# Substitutions in a nanobody against a bacterial HIT family protein

The target is a bacterial HIT family protein: MPCPFCAMPVERVIAENESGFVIRDGFPVSPGHTLIIPHRHIGSFFELNQQERDDLFELLDQAKLVLDQEFKPNAYNIGINDGPAAGQTVPHLHIHLIPRFDGDMADPRGGVRYVIPEKADYWTAR

The starting nanobody, numbered sequentially along its chain, is: EVQLVESGGGLVQPGGSLRLSCAASGVISSNNIMGWFRQAPGKGREFVATHSSFGGKSRTNYADSVKGRFTISRDNAGNSVYLQMNSLRAEDTAVYYCLFRNYSSTNPFNYYDYWGQGTQVTVSS

Structure prediction before any mutation:
């Protein structure tokens, strides 16, 4: 199957630099859910060279500033599903930048710990 | 401002070739994308190909429908983009538009898109 990120239409791209580009997620979990994606077709964050990491993080920094102004979120989750065992479904690296808003969950504690839900809570007495 | 001048359209038989040209002039950033979109009657504008230039590196990208048949390139100065269209088919019939996306040198989210006037490509027996 063709990779959806390798041939991204220019209309979807909201920012771009030497190593990567930025789009809004097609299935957002929150307003402004954003993806930072390398140009090169690689599946793993650990396959990036140093220049690519620097360039992608520049896009991430700028994306946060744009989201701050446009959506005014209270916080962010930032994450990568690196490999199928971690839930990667498109085998092309994409960094998730997910704006969070006060009240979007009753108890937001745990965050990324919920990748294994039964191990997430360490703060409740047991 | 960027100004675009397109040329090279026309009528061609199936299997034939055409070469489109687009020349950009004005205030041109070293970080930019040039490319081609097309619009067939009654359809939306469709991506065809782009040639990106960022930090002195270039990258090409093609729609699946044209891969292997179309080639995008730039002149040495980088101000003109060309689309070599080979093995043309009836479904390639459309108005082809040149895109110039001019980026800020300091903010990758700041850019402006310039579009050409369009040039007609007709593939017919």
């Amino acid at each position: 199957m063709p990779c959806p990120f390798c041939a991204m239409p220019v209309e979807r791209v909201i920012a771009e630099n030497e190593s990567g580009f930025v789009i809004r997620d097609g299935f957002p979990v929150s307003p402004g859910h954003t993806l930072i994606i390398p140009h090169r077709h690689i599946g793993s964050f650990f396959e990036l060279n140093q220049q690519e990491r620097d360039d992608l993080f520049e896009l991430l920094d700028q994306a946060k500033l744009v989201l701050d102004q446009e959506f005014k979120p209270n916080a962010y989750n930032i994450g990568i599903n690196d490999g199928p065992a971690a839930g990667q479904t498109v085998p092309h690296l994409h960094i998730h930048l997910i704006p969070r808003f006060d009240g979007d969950m009753a108890d937001p504690r745990g965050g990324v710990r919920y990748v294994i839900p039964e191990k997430a809570d360490y703060w409740t007495a047991r | 401002e960027v100004q675009l001048v397109e040329s090279g359209g026309g009528l061609v038989q199936p299997g034939g070739s055409l070469r489109l040209s687009c020349a950009a002039s004005g205030v041109i950033s070293s970080n930019n994308i040039m490319g081609w979109f097309r619009q067939a009657p009654g359809k939306g504008r469709e991506f065809v190909a782009t040639h990106s230039s960022f930090g002195g590196k270039s990258r090409t990208n093609y729609a699946d429908s044209v891969k292997g048949r179309f080639t995008i390139s730039r002149d040495n100065a980088g101000n003109s983009v060309y689309l070599q269209m080979n093995s043309l088919r009836a479904e390639d019939t459309a108005v082809y538009y040149c895109l110039f996306r001019n980026y800020s040198s300091t903010n990758p989210f700041n850019y402006y898109d310039y579009w050409g006037q369009g040039t007609q490509v007709t593939v017919s027996s």

All structures and binding outcomes described here are computed predictions, not measurements.

## Arginine 101 to threonine and phenylalanine 109 to leucine

Both substitutions fall in the nanobody's CDR3 loop. Arg101 hydrogen-bonds to the backbone of target Val10 and Val13 and rests against Val10. Phe109 sits on a largely nonpolar patch formed by target Ile14, Ala15, Val22, Gln62, Ala63 and Val66.

The calculation strongly disfavors this variant and finds no reliable bound structure, so the starting design remains the current lead. Threonine is probably too short to reach the target backbone, and leucine may cover the patch less fully than an aromatic ring.

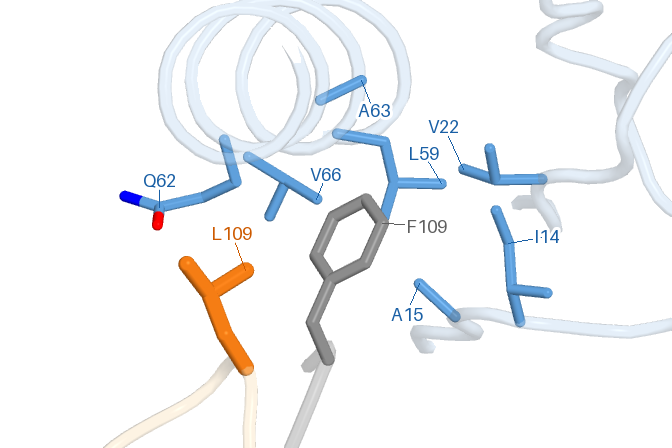
Phenylalanine 109 (gray) to leucine (orange), overlaid on the earlier pose, with target residues including Ile14, Val22 and Val66 in blue. Dashes in these pictures mark polar contacts in a single prediction; only those that persist from model to model count as bonds in the text.

## Serine 52 to threonine and tyrosine 111 to arginine

Ser52, in CDR2, only grazes target Glu16. Tyr111, in CDR3, lies against target Ile14 and hydrogen-bonds to the backbone of target Val13.

This variant is predicted to bind more weakly than the current lead and is dropped. Its contacts are uncertain, but a charged, flexible arginine is plausibly a poorer partner for isoleucine than a flat ring is.

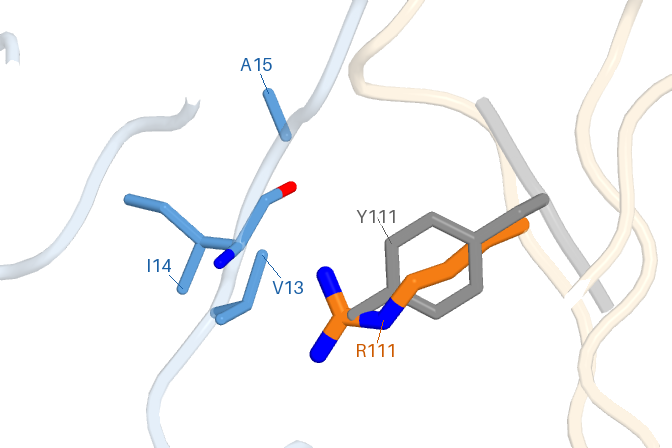
Tyrosine 111 to arginine, beside target Val13, Ile14 and Ala15.

## Arginine 101 to isoleucine and proline 108 to valine

Arg101 bonds to the target backbone at Val10 and Val13, while Pro108, also in CDR3, leans on Leu59 and Gln62 in a target helix.

Predicted binding is much weaker, and the current lead stands. No dependable pose emerges. Isoleucine's side chain cannot donate hydrogen bonds, and losing proline's rigid ring may loosen the loop.

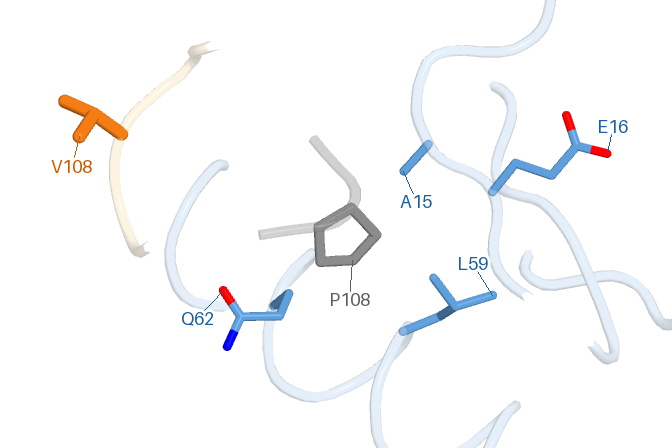
Proline 108 to valine, overlaid on the earlier pose near target Leu59 and Gln62.

## Arginine 59 to lysine and proline 108 to arginine

The binder's Arg59, in CDR2, lies against target His39 and hydrogen-bonds both to it and to the backbone of target Glu18. Pro108 meets target Leu59 and Gln62.

The pair is strongly disfavored and set aside, with no clear placement on the target. Lysine keeps the charge but lacks arginine's flat array of hydrogen-bond donors, and a long arginine may fit poorly where the compact proline sits.

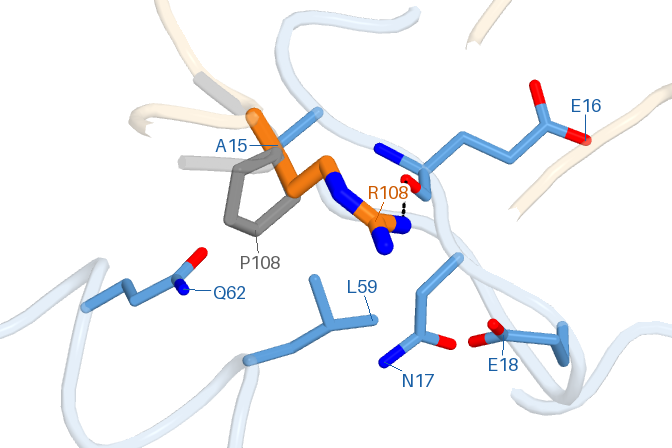
Proline 108 to arginine, with target Glu16, Leu59 and Gln62.

## Glycine 56 to serine and asparagine 102 to glutamine

Neither Gly56 in CDR2 nor Asn102 in CDR3 makes a consistent contact with the target.

The calculation favors this variant, which becomes the current lead. Ser56 brushes target Glu18, Gln102 has no lasting contact, and binder Tyr111 loses its hydrogen bond to target Val13. These contacts do not explain the gain.

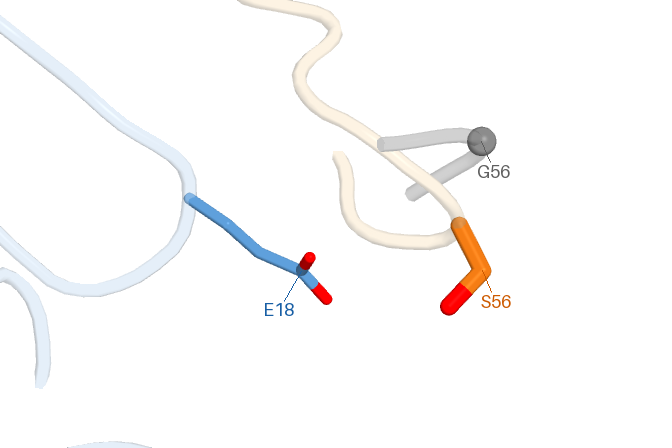
Glycine 56 to serine, beside target Glu18.

## Isoleucine 33 to threonine and lysine 57 to asparagine

Ile33, in CDR1, rests on target Val10, and Lys57, in CDR2, lies along target Glu18.

The variant is predicted to bind more tightly, and both substitutions are carried forward. Asn57 stays against target Glu18 and adds a hydrogen bond to it, while Thr33 only skims target Val10 and Glu16. Elsewhere, binder Phe47 now meets target Pro9, and binder Tyr103 gains a hydrogen bond to target Glu16. The short amide may suit the glutamate's position, or the smaller threonine may let neighboring residues settle closer. Neither substitution can be credited alone.

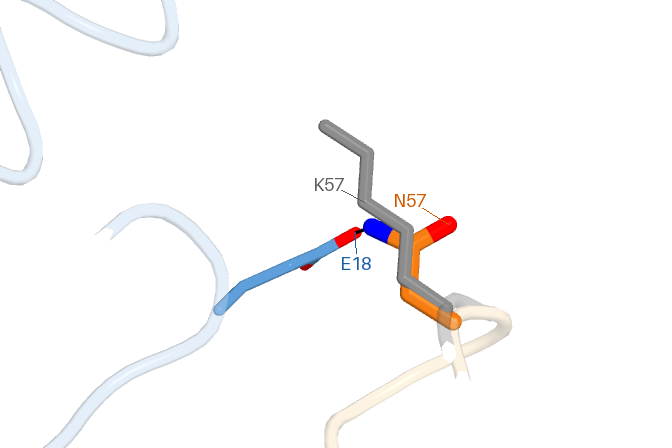
Lysine 57 to asparagine, beside target Glu18.

## Arginine 59 to histidine, proline 108 to threonine and phenylalanine 109 to aspartate

In the current lead, Arg59 forms a salt bridge with target Glu16 and still engages target His39. Pro108 has a backbone-to-backbone hydrogen bond with target Glu16 alongside its helix contacts, and Phe109 covers the nonpolar patch.

This combination is heavily disfavored and is not kept. Its binding mode is unresolved, but burying aspartate's charge among nonpolar side chains is likely costly. Histidine, shorter and mostly neutral, would also struggle to maintain the salt bridge.

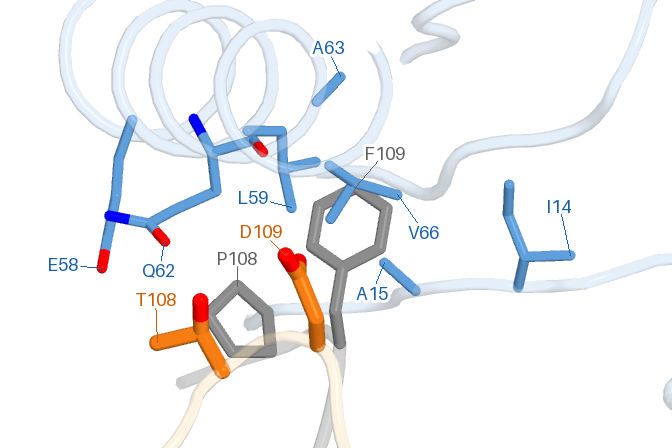
Phenylalanine 109 to aspartate and proline 108 to threonine, overlaid on the earlier pose near target Ile14, Leu59, Gln62 and Val66.

## Threonine 50 to proline, tyrosine 103 to phenylalanine and proline 108 to valine

Thr50, in CDR2, touches target Val10. Tyr103, in CDR3, lies against target Glu16 and hydrogen-bonds to it, and Pro108 contacts target Glu16, Leu59 and Gln62.

Much weaker binding is predicted, leaving the current lead in place. The variant cannot be positioned with confidence. Phenylalanine lacks the hydroxyl that presumably bonds to the glutamate, and adding one proline while removing another may distort the backbone in two places.

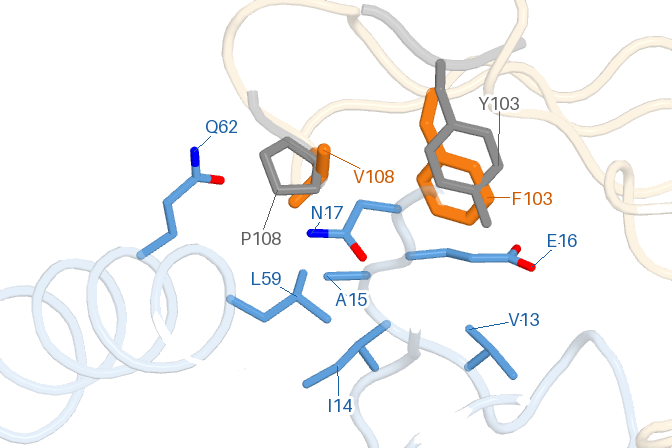
Proline 108 to valine and tyrosine 103 to phenylalanine, with target Glu16, Leu59 and Gln62.

## Proline 108 to isoleucine and phenylalanine 109 to leucine

Together, these CDR3 neighbors span the target strand at Ile14 to Glu16 and the target helix at Leu59 to Val66.

The calculation strongly disfavors the variant, which is discarded without a trustworthy pose. Both new side chains are hydrophobic, which suggests that this surface needs a particular shape as well as nonpolar character.

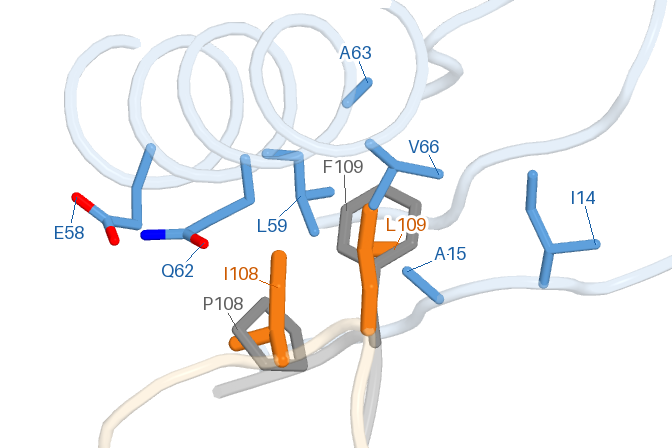
Phenylalanine 109 to leucine and proline 108 to isoleucine, with target Ile14, Leu59, Gln62 and Val66.

## Asparagine 57 to serine, arginine 101 to isoleucine and asparagine 107 to aspartate

Asn57 bonds to target Glu18, and Arg101 to the backbone of target Val10 and Val13. Asn107, in CDR3, lightly touches target Gln62.

The variant is predicted to bind far more weakly and goes no further. Its contacts cannot be assigned. Besides giving up arginine's hydrogen bonds, it makes the binder more negative, probably a drawback near the target's glutamates.

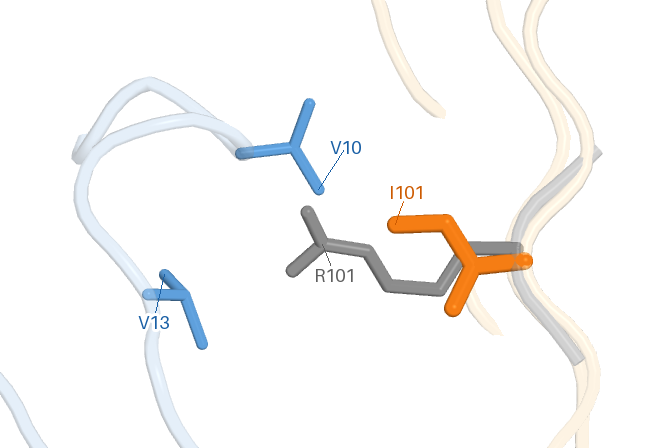
Arginine 101 to isoleucine, overlaid on the earlier pose near target Val10 and Val13.

## Phenylalanine 54 to glycine, serine 56 to glutamate and phenylalanine 109 to proline

Phe54, in CDR2, lies across target Glu16, Asn17 and Glu18. Ser56 just reaches that same Glu18, and Phe109 occupies the nonpolar patch.

These substitutions are strongly disfavored, and none is retained. No convincing complex is found. Removing both rings likely sacrifices broad packing, and the new glutamate may repel target Glu18.

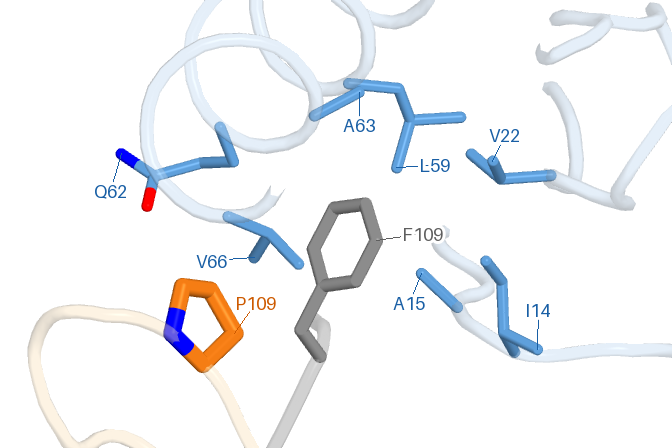
Phenylalanine 109 to proline, overlaid on the earlier pose near target Ile14, Val22, Ala63 and Val66.

## Phenylalanine 54 to valine, arginine 59 to threonine and asparagine 107 to tyrosine

Phe54 covers target Glu16 through Glu18, Arg59 links target Glu16 and His39, and Asn107 grazes target Gln62.

Computed binding is far weaker, so the current lead is unchanged. The pose is uncertain, but valine and threonine probably fall short of the surfaces that the larger residues reach, and threonine cannot form a salt bridge.

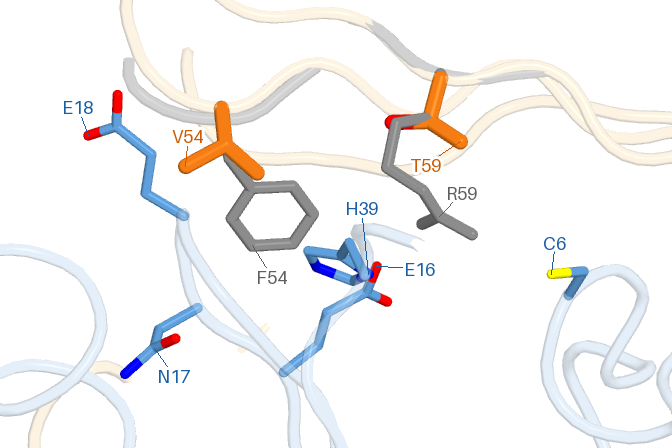
Phenylalanine 54 to valine and arginine 59 to threonine, overlaid on the earlier pose near target Glu16, Glu18 and His39.

## Serine 52 to glutamate and phenylalanine 54 to glycine

Ser52 sits at the edge of target Glu16, where the stretch covered by binder Phe54 begins.

The calculation heavily disfavors this pair, and it is left behind with no settled binding geometry. Taking away the ring while placing a negative charge beside an acidic surface could both reduce packing and add repulsion.

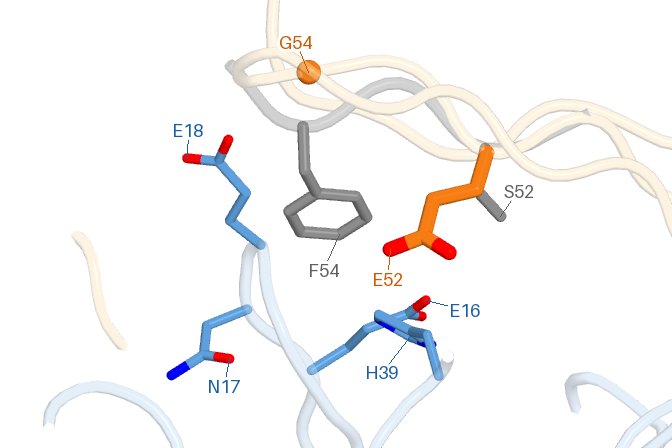
Phenylalanine 54 to glycine and serine 52 to glutamate, overlaid on the earlier pose near target Glu16, Asn17 and Glu18.

## Asparagine 32 to threonine, tyrosine 111 to phenylalanine and tyrosine 112 to arginine

Asn32 in CDR1 and Tyr112 in CDR3 have no persistent target contacts. Tyr111 now only rests against target Ile14.

Tighter binding is predicted, and this variant becomes the current lead. Phe111 keeps the contact with target Ile14, suggesting that the ring suffices without its hydroxyl. Thr32 and Arg112 form no stable contacts, so the interface offers no clear explanation, although added positive charge might complement the target's glutamates from a distance.

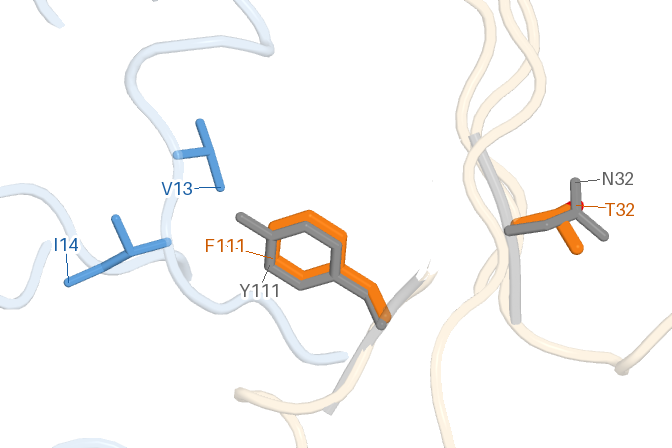
Tyrosine 111 to phenylalanine and asparagine 32 to threonine, with target Val13 and Ile14.

## Asparagine 57 to serine, arginine 59 to serine and arginine 101 to lysine

All three residues make polar contacts: Asn57 with target Glu18, Arg59 with target Glu16 and His39, and Arg101 with the target backbone at Val10 and Val13.

The variant is strongly disfavored against the current lead and is not adopted. It yields no reliable structure. The serines are probably too short to preserve these bonds, and lysine may not bridge two backbone carbonyls as arginine can.

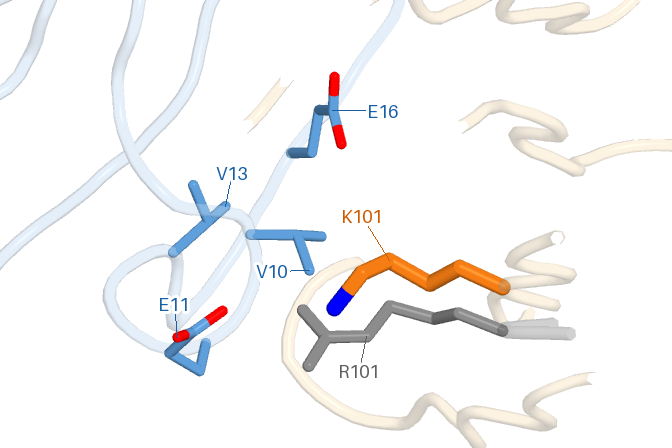
Arginine 101 to lysine, with target Val10, Glu11, Val13 and Glu16.

## The resulting design

The best design overall carries asparagine 32 to threonine, isoleucine 33 to threonine, glycine 56 to serine, lysine 57 to asparagine, asparagine 102 to glutamine, tyrosine 111 to phenylalanine and tyrosine 112 to arginine. It is predicted to bind much more tightly than the starting nanobody, with moderate confidence in the modelled interface.

Its sequence is: EVQLVESGGGLVQPGGSLRLSCAASGVISSNTTMGWFRQAPGKGREFVATHSSFGSNSRTNYADSVKGRFTISRDNAGNSVYLQMNSLRAEDTAVYYCLFRQYSSTNPFNFRDYWGQGTQVTVSS

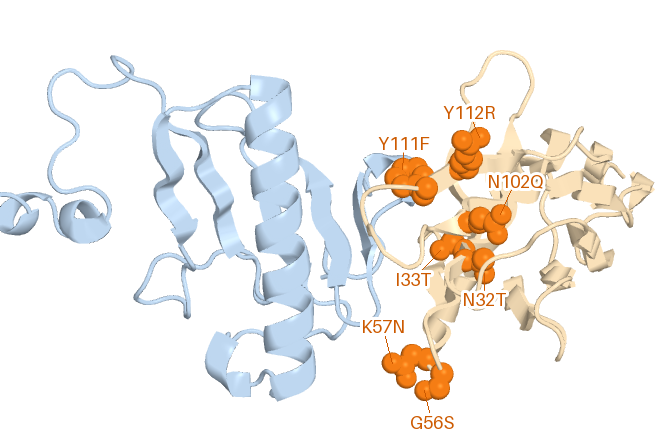
The final complex, with the target in pale blue, the binder in pale orange and side chains that differ from the start as orange spheres.

## What this target wants from a binder

Every variant combines substitutions, so preferences at single positions are inferences. In CDR3, the predictions favor Arg101 to bond with the target backbone, a compact Pro108 against the target's strand and helix, and aromatic Phe109 on the nonpolar patch. They also favor keeping Tyr103 as a donor to target Glu16 and a ring at binder position 111 against target Ile14.

In CDR2, they favor broad Phe54 over target Glu16 to Glu18, Arg59 reaching target Glu16 and His39, and a hydrogen-bonding Asn57 beside target Glu18. Binder Phe37, Phe47, Thr50 and Leu99 complete the packing around target Pro9 to Glu11.

The predicted gains come from substitutions around this core that leave its arginines, proline and phenylalanines intact. The calculation disfavors variants that shorten those side chains, exchange them for seemingly similar ones such as lysine or leucine, or bring negative charge near the target's glutamates or its nonpolar patch.